# Reading a Nanobody Interface on a GON Domain Protein

The target is an archaeal GON domain-containing protein, possibly just one domain of it. The site spans helices and loops rich in arginine and lysine.

Target sequence: MKGFSENLIAPCGMNCGICLGFFGYTMSGKKRKSRCIGCNPSGKSCAHLKKFCKKLLKNEIEYCYECSDFPCKQLQKLDSSYRKRYDMSMIENLEYIRDNGMEKFLKNQEEKYKCPKCLGILCVHNGRCYNCNP

Starting nanobody sequence: EVQLVESGGGVVQPGGSLRLSCAASGFTYSILQEYWYRQAAGIERELIASIFRGGDIDYADSVKGRFTISRDNSENTMYLQMNSLRAEDTGLYYCVKIIRPIGSGLGPYEVWGQGTLVTVSS

The two are predicted to dock like this:
Amino acid sequence: MKGFSENLIAPCGMNCGICLGFFGYTMSGKKRKSRCIGCNPSGKSCAHLKKFCKKLLKNEIEYCYECSDFPCKQLQKLDSSYRKRYDMSMIENLEYIRDNGMEKFLKNQEEKYKCPKCLGILCVHNGRCYNCNP
Amino acid sequence: EVQLVESGGGVVQPGGSLRLSCAASGFTYSILQEYWYRQAAGIERELIASIFRGGDIDYADSVKGRFTISRDNSENTMYLQMNSLRAEDTGLYYCVKIIRPIGSGLGPYEVWGQGTLVTVSS
Repeated sequence: MKGFSENLIAPCGMNCGICLGFFGYTMSGKKRKSRCIGCNPSGKSCAHLKKFCKKLLKNEIEYCYECSDFPCKQLQKLDSSYRKRYDMSMIENLEYIRDNGMEKFLKNQEEKYKCPKCLGILCVHNGRCYNCNP
Repeated sequence: EVQLVESGGGVVQPGGSLRLSCAASGFTYSILQEYWYRQAAGIERELIASIFRGGDIDYADSVKGRFTISRDNSENTMYLQMNSLRAEDTGLYYCVKIIRPIGSGLGPYEVWGQGTLVTVSS
């Protein structure tokens, strides 16, 4: 199984390597013409935070755990939605990275999102392995 | 291993109603999301209804107002009430659950049933 690159970890704590867009699909399930390559590799902001966060736009911080306001209200709102819908917490990811380092976090993510049937990776949004069940 | 079994499919006339059920068996697990998909012959699977763990519900435009998804947590059963059925609703209906086995370090993954056939004949 190919490991996750550090570049796939967004400033907000999202692992873009388990995102539906990275697998090449829209939230409605249709195939995209071009797949997302992640927030950091593309240079594009995470739509919910980097678009409106001055510190991220000015590159004053790399990850939200570096901010004195962490966890800010915008991040808390995003985190609450993902916990409720997908059982995934951006804030917990950021705390894990801060407390344990990126290398250990990436290994933890590989094990957590391993397909139970094959060498593929599970999508956080729908639990699907696009290697086994595209 | 978790297994999902759909029931309640059958033949019905246009304008009629059916109620589908989805029962789960197997390992002890947490259920995070529950879906109904349908598939007509020669067409890709269509996601038609969703329930998320927090209780939010989404429907495809094609069924909104006619179908109602629900679940009974005490019986661990999901339902799809289908009203005002049309010929276009004919197809194989699958229940899908996003589950996490209790006691594992694994993230949630999807499990599919084998499907129950709904035929709406004029």

Numbering runs sequentially along each chain, not by an antibody scheme. Every structure and every effect on binding here is computed, not measured. Each design mutates the baseline, the best nanobody so far.

## CDR3 and the target's loops

Binder Tyr35 grazes target His125 and Asn126, while Tyr109 in CDR3 rests on target Pro116 and Leu122. What does Tyr35→Thr/Tyr109→Met do to affinity? It lowers it, in the prediction. No reliable pose emerges, and with two rings removed together, neither loss can take the blame alone.

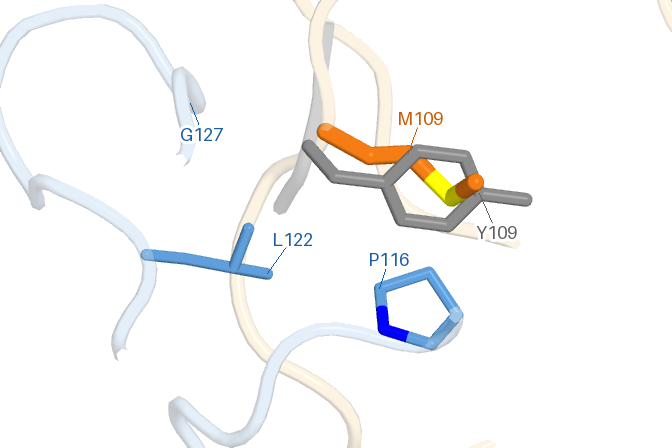
Tyr109→Met beside target Pro116, Leu122 and Gly127, with the old side chain gray, the new one orange and the target blue. Here and below, any dashes link polar atoms that lie close in one sampled model; only those that persist from model to model count as bonds in the text.

Binder Glu110 forms a salt bridge with target Arg128, a hydrogen bond with Asn133 and a backbone hydrogen bond with Gly127. Does Glu110→Gly make the nanobody stick better? No, predicted binding is worse. The placement is uncertain, but glycine has no carboxylate to offer Arg128 and may loosen the backbone.

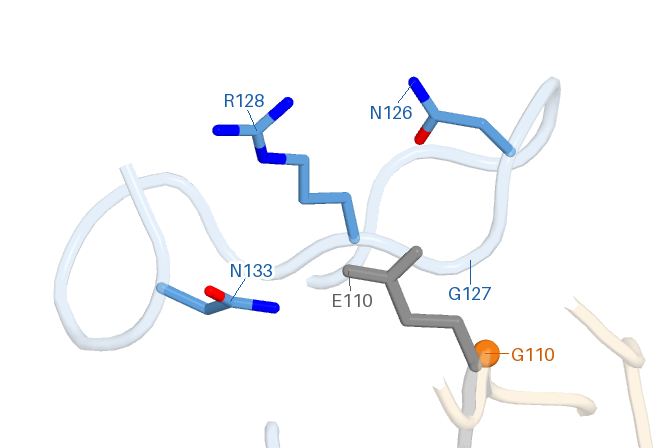
Glu110→Gly near target Gly127, Arg128 and Asn133.

Glu110→Gln keeps the shape facing target Arg128 and removes the charge. Better, worse or a tie? Worse, as modelled, again without a dependable pose. Since glutamine can still form hydrogen bonds, the negative charge probably matters.

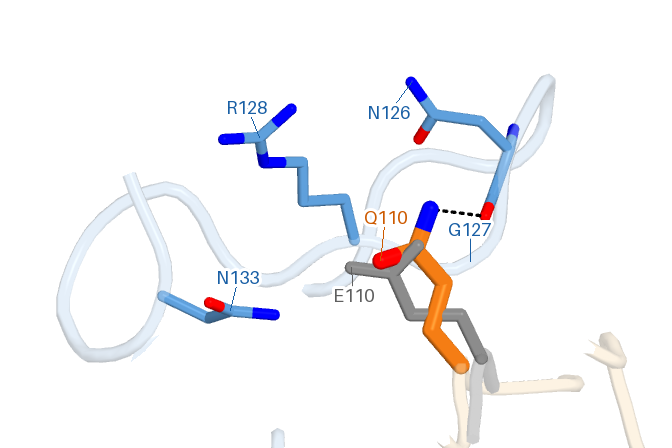
Glu110→Gln near target Gly127, Arg128 and Asn133.

## Around target Lys112 and Arg85

Gly54 in CDR2 brushes target Lys84, and Gly107 in CDR3 bonds backbone to backbone with target Lys112. Is Gly54→Leu/Gly107→Asn predicted to be the better binder? No, it is predicted far worse, and its contacts cannot be read. Either position may lack room for its new side chain.

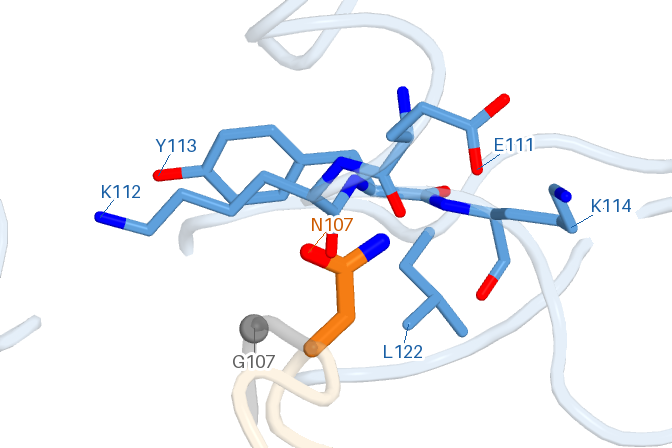
Gly107→Asn, laid onto the earlier pose, near target Lys112, Tyr113 and Lys114.

Binder Gly105 only just reaches target Lys112. What would you expect Gly105→Thr to do to binding? Probably strengthen it: the prediction improves, and this becomes the baseline. Threonine touches Lys112 just as lightly, so the contacts do not explain the gain.

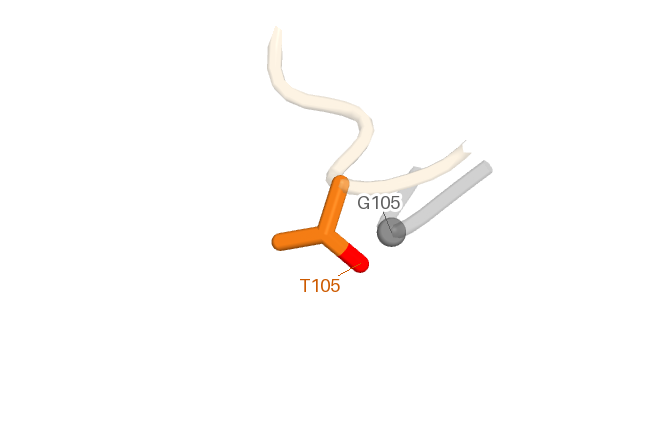
Gly105→Thr, with no target residue close enough to draw.

Phe52 in CDR2 lies against target Arg85, and binder Glu110 still pairs with target Arg128. Does Phe52→Leu/Glu110→Val gain affinity? No, computed affinity falls sharply, leaving no trustworthy pose. That fits the earlier losses of the glutamate, though removing the ring may add to the cost.

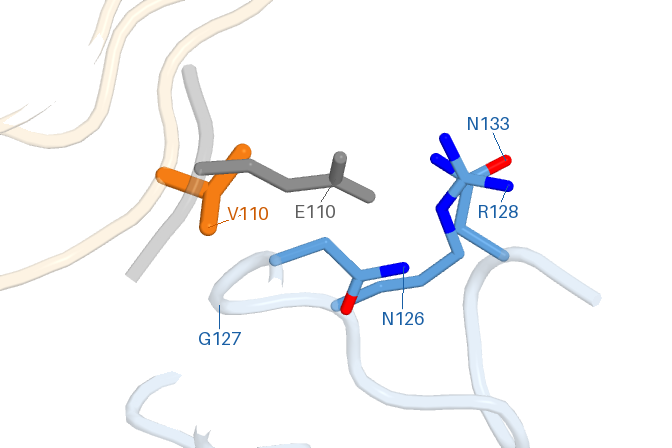
Glu110→Val, laid onto the earlier pose, near target Gly127, Arg128 and Asn133.

Binder Pro108 makes only glancing contact with target Tyr86, Leu122 and Gly127. What does Pro108→Leu do to affinity? It lowers predicted affinity greatly, and the binding geometry is unresolved. Proline restricts the backbone, so it may hold CDR3 in shape even while touching little.

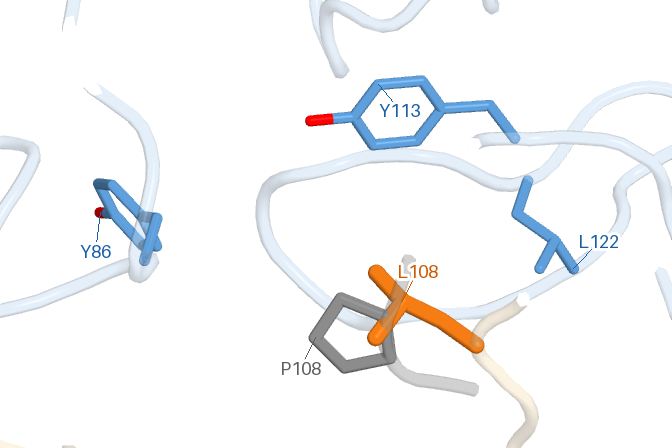
Pro108→Leu among target Tyr86, Tyr113 and Leu122.

## CDR1 and CDR2

Gln33 in CDR1 hydrogen-bonds to the target backbone at Arg85 and His125, and binder Phe52 leans on that same arginine. Does Gln33→Phe/Phe52→Tyr improve the grip? No, modelled binding is far worse, with no settled pose. Phenylalanine cannot replace glutamine's hydrogen bonds, a plausible cause that this pair does not isolate.

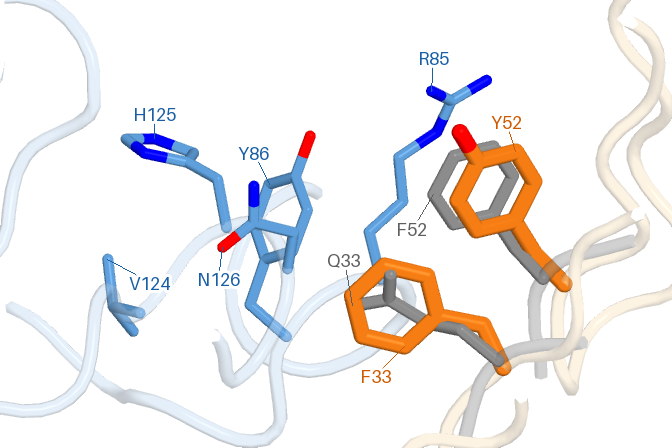
Gln33→Phe/Phe52→Tyr, laid onto the earlier pose, near target Arg85, Tyr86 and His125.

Binder Leu32 sits against target Asp87, while binder Gly54 skims target Lys84. Would you call Leu32→His/Gly54→Asp better, worse or a tie? Better, by prediction, and both mutations join the baseline.

His32 keeps the Asp87 contact. Asp54 presses against target Lys84 and Arg85 and forms a backbone hydrogen bond with Lys84, while binder Arg53 now also meets Arg85. An acid plausibly suits this basic patch, although either mutation could supply the gain.

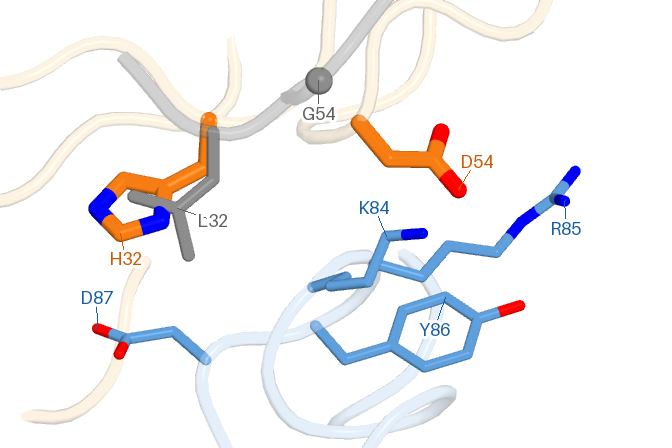
Leu32→His/Gly54→Asp beside target Lys84, Arg85, Tyr86 and Asp87.

## CDR3 and its neighbours

Binder Thr105 grazes target Lys112, whose backbone bonds to binder Gly107. Is Thr105→Gly/Gly107→Pro predicted to bind better? No, far worse, and no clear pose results. The pair undoes an earlier gain, and proline, rigid and lacking an amide hydrogen, may disrupt the backbone pairing.

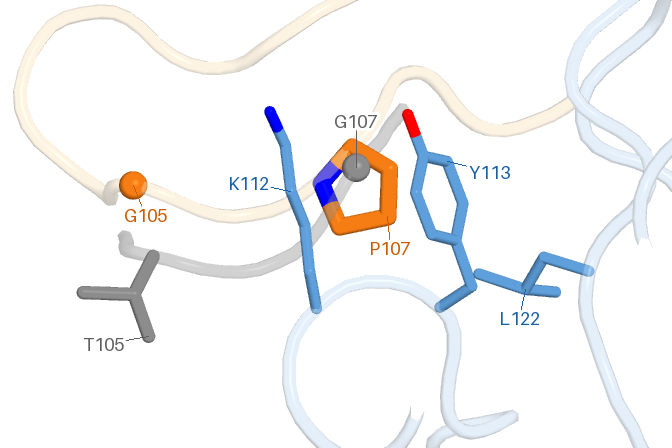
Thr105→Gly/Gly107→Pro near target Lys112, Tyr113 and Leu122.

Binder Tyr35 lightly touches target His125 and Asn126, as binder Pro108 does target Leu122 and Gly127. What would you expect from Tyr35→Asn/Pro108→Glu? Much weaker binding, says the prediction, which cannot place the nanobody reliably. Losing proline may again disturb the loop, and the missing tyrosine could contribute.

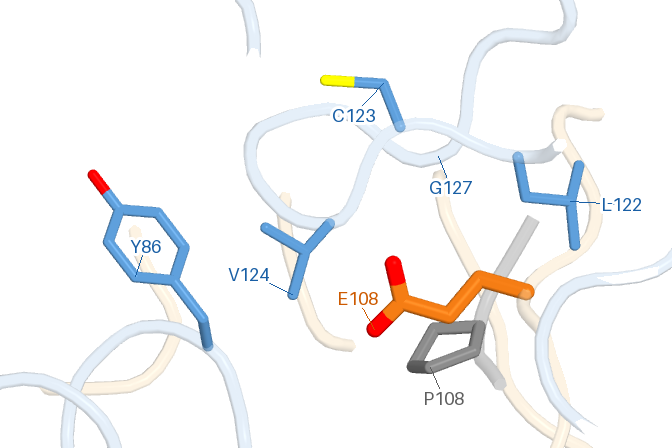
Pro108→Glu, laid onto the earlier pose, near target Tyr86, Leu122 and Gly127.

Ile98 in CDR3 nestles against target Asn126. Is Ile98→Val a gain-of-affinity mutation? Yes, predicted affinity improves, and valine enters the baseline. It keeps the Asn126 contact, while framework Arg45 loses a hydrogen bond to the backbone of target Asn133. A smaller branched side chain may fit more easily, but the contacts show no clear reason.

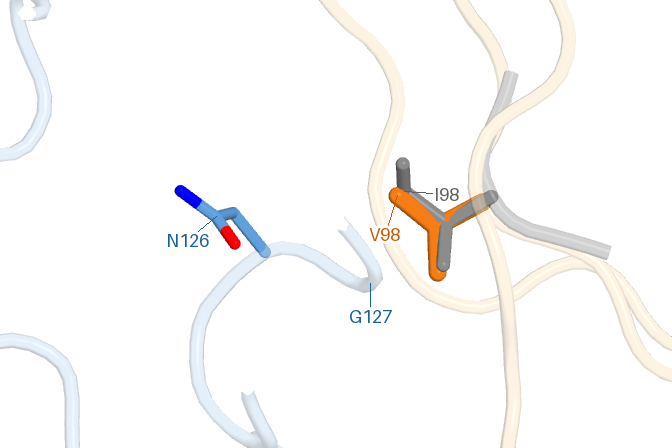
Ile98→Val beside target Asn126 and Gly127.

## The Arg85 and Pro116 patches

Binder His32 touches and hydrogen-bonds to target Asp87, whereas Ile102 in CDR3 has no lasting target contact. What does His32→Phe/Ile102→Arg do to affinity? It raises it, as computed, and both mutations are carried forward.

Phe32 lies across target Arg85 and Asp87, while Arg102 finds no steady partner. Binder Asp56 gains packing against target Arg85, binder Leu106 reaches target Pro116, and binder Arg45 regains its bond. In exchange, binder Gln33 loses its bond to target His125, and binder Arg53 lets go of target Arg83 and Arg85. The larger ring may cover the site better, but an indirect effect of Arg102 remains possible.

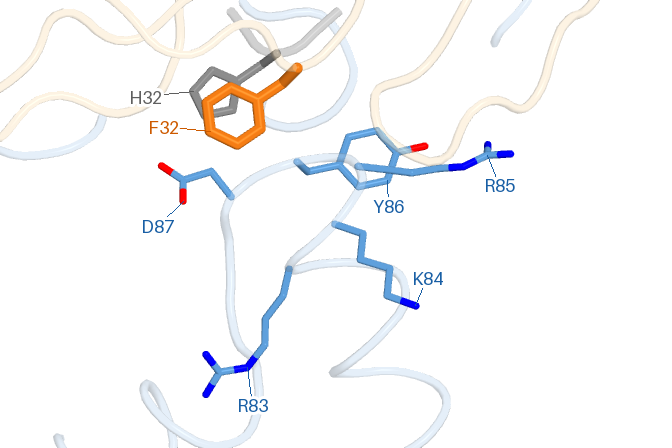
His32→Phe beside target Arg85, Tyr86 and Asp87.

Binder Phe52 rests on target Arg85, and binder Thr105 brushes target Lys112. Is Phe52→Met/Thr105→Ala better, worse or a tie? A predicted tie, so the baseline stands. Both contacts persist, suggesting that methionine can supply the ring's packing surface.

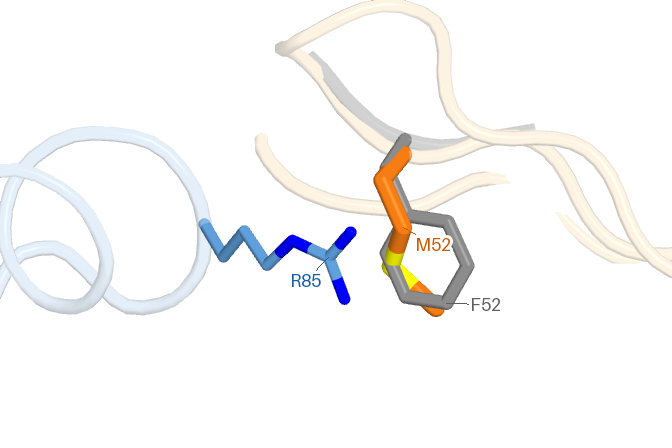
Phe52→Met beside target Arg85.

Binder Asp54 now both lies against target Arg85 and forms a salt bridge with it. Is Asp54→Tyr predicted to be the better binder? No, it is predicted worse. Tyrosine contacts target Lys84 and Arg85, and binder Gln33 recovers its His125 bond, but binder Phe32 and Asp56 stop packing against Arg85. The ring apparently cannot make up for that and the lost salt bridge.

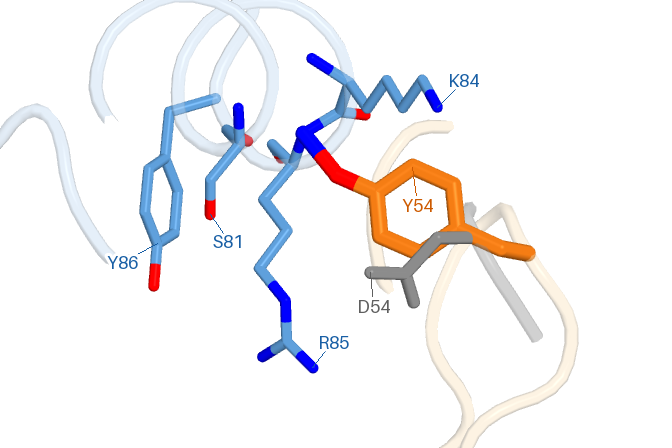
Asp54→Tyr near target Ser81, Lys84, Arg85 and Tyr86.

Binder Phe52 meets target Arg85, and binder Tyr109 covers target Pro116 and Leu122. What would you expect Phe52→Tyr/Tyr109→Met to do to binding, if anything? Probably nothing: the prediction is about level, and the baseline stays.

Both replacements keep their partners, and binder Leu106 adds contact with target Lys112. This points toward Tyr35→Thr and Gln33→Phe as the costly halves of the earlier pairs, although the baseline has changed since then.

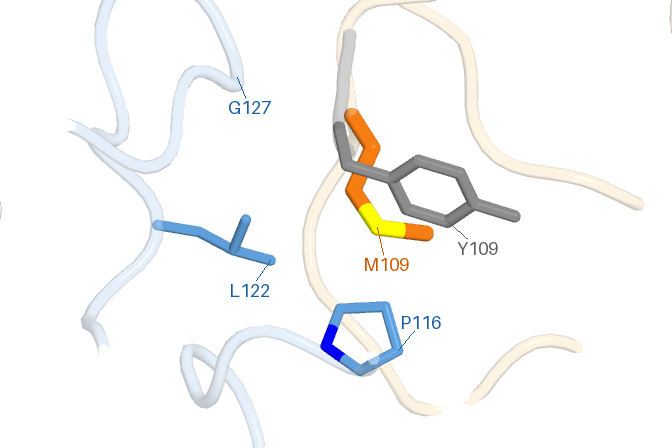
Tyr109→Met beside target Pro116, Leu122 and Gly127.

## The whole interface

The best design carries Leu32→Phe/Gly54→Asp/Ile98→Val/Ile102→Arg/Gly105→Thr. It is predicted to bind far better than the start, with a confidently modelled interface.

Its sequence: EVQLVESGGGVVQPGGSLRLSCAASGFTYSIFQEYWYRQAAGIERELIASIFRDGDIDYADSVKGRFTISRDNSENTMYLQMNSLRAEDTGLYYCVKVIRPRGSTLGPYEVWGQGTLVTVSS

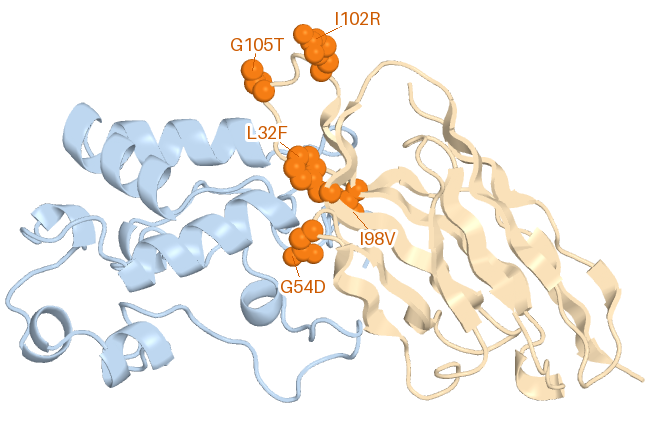
The final complex, with the target pale blue, the binder pale orange and the side chains that differ from the start as orange spheres.

What does this target want from a binder? The predictions favor complementary charges: binder Glu110 facing target Arg128, and binder Asp54 and Asp56 around target Arg85. Binder Arg100 also pairs with target Asp87, though neither it nor Asp56 is varied here.

They also favor nonpolar packing from binder Phe32 and a compact Val98, while positions 52 and 109 appear to accept an aromatic ring or methionine. Threonine is preferred to glycine at 105.

They argue most directly against removing the charge of Glu110, swapping Asp54 for tyrosine or replacing Pro108. Gln33, Tyr35 and Gly107 also look worth keeping, though that evidence comes only from paired mutations.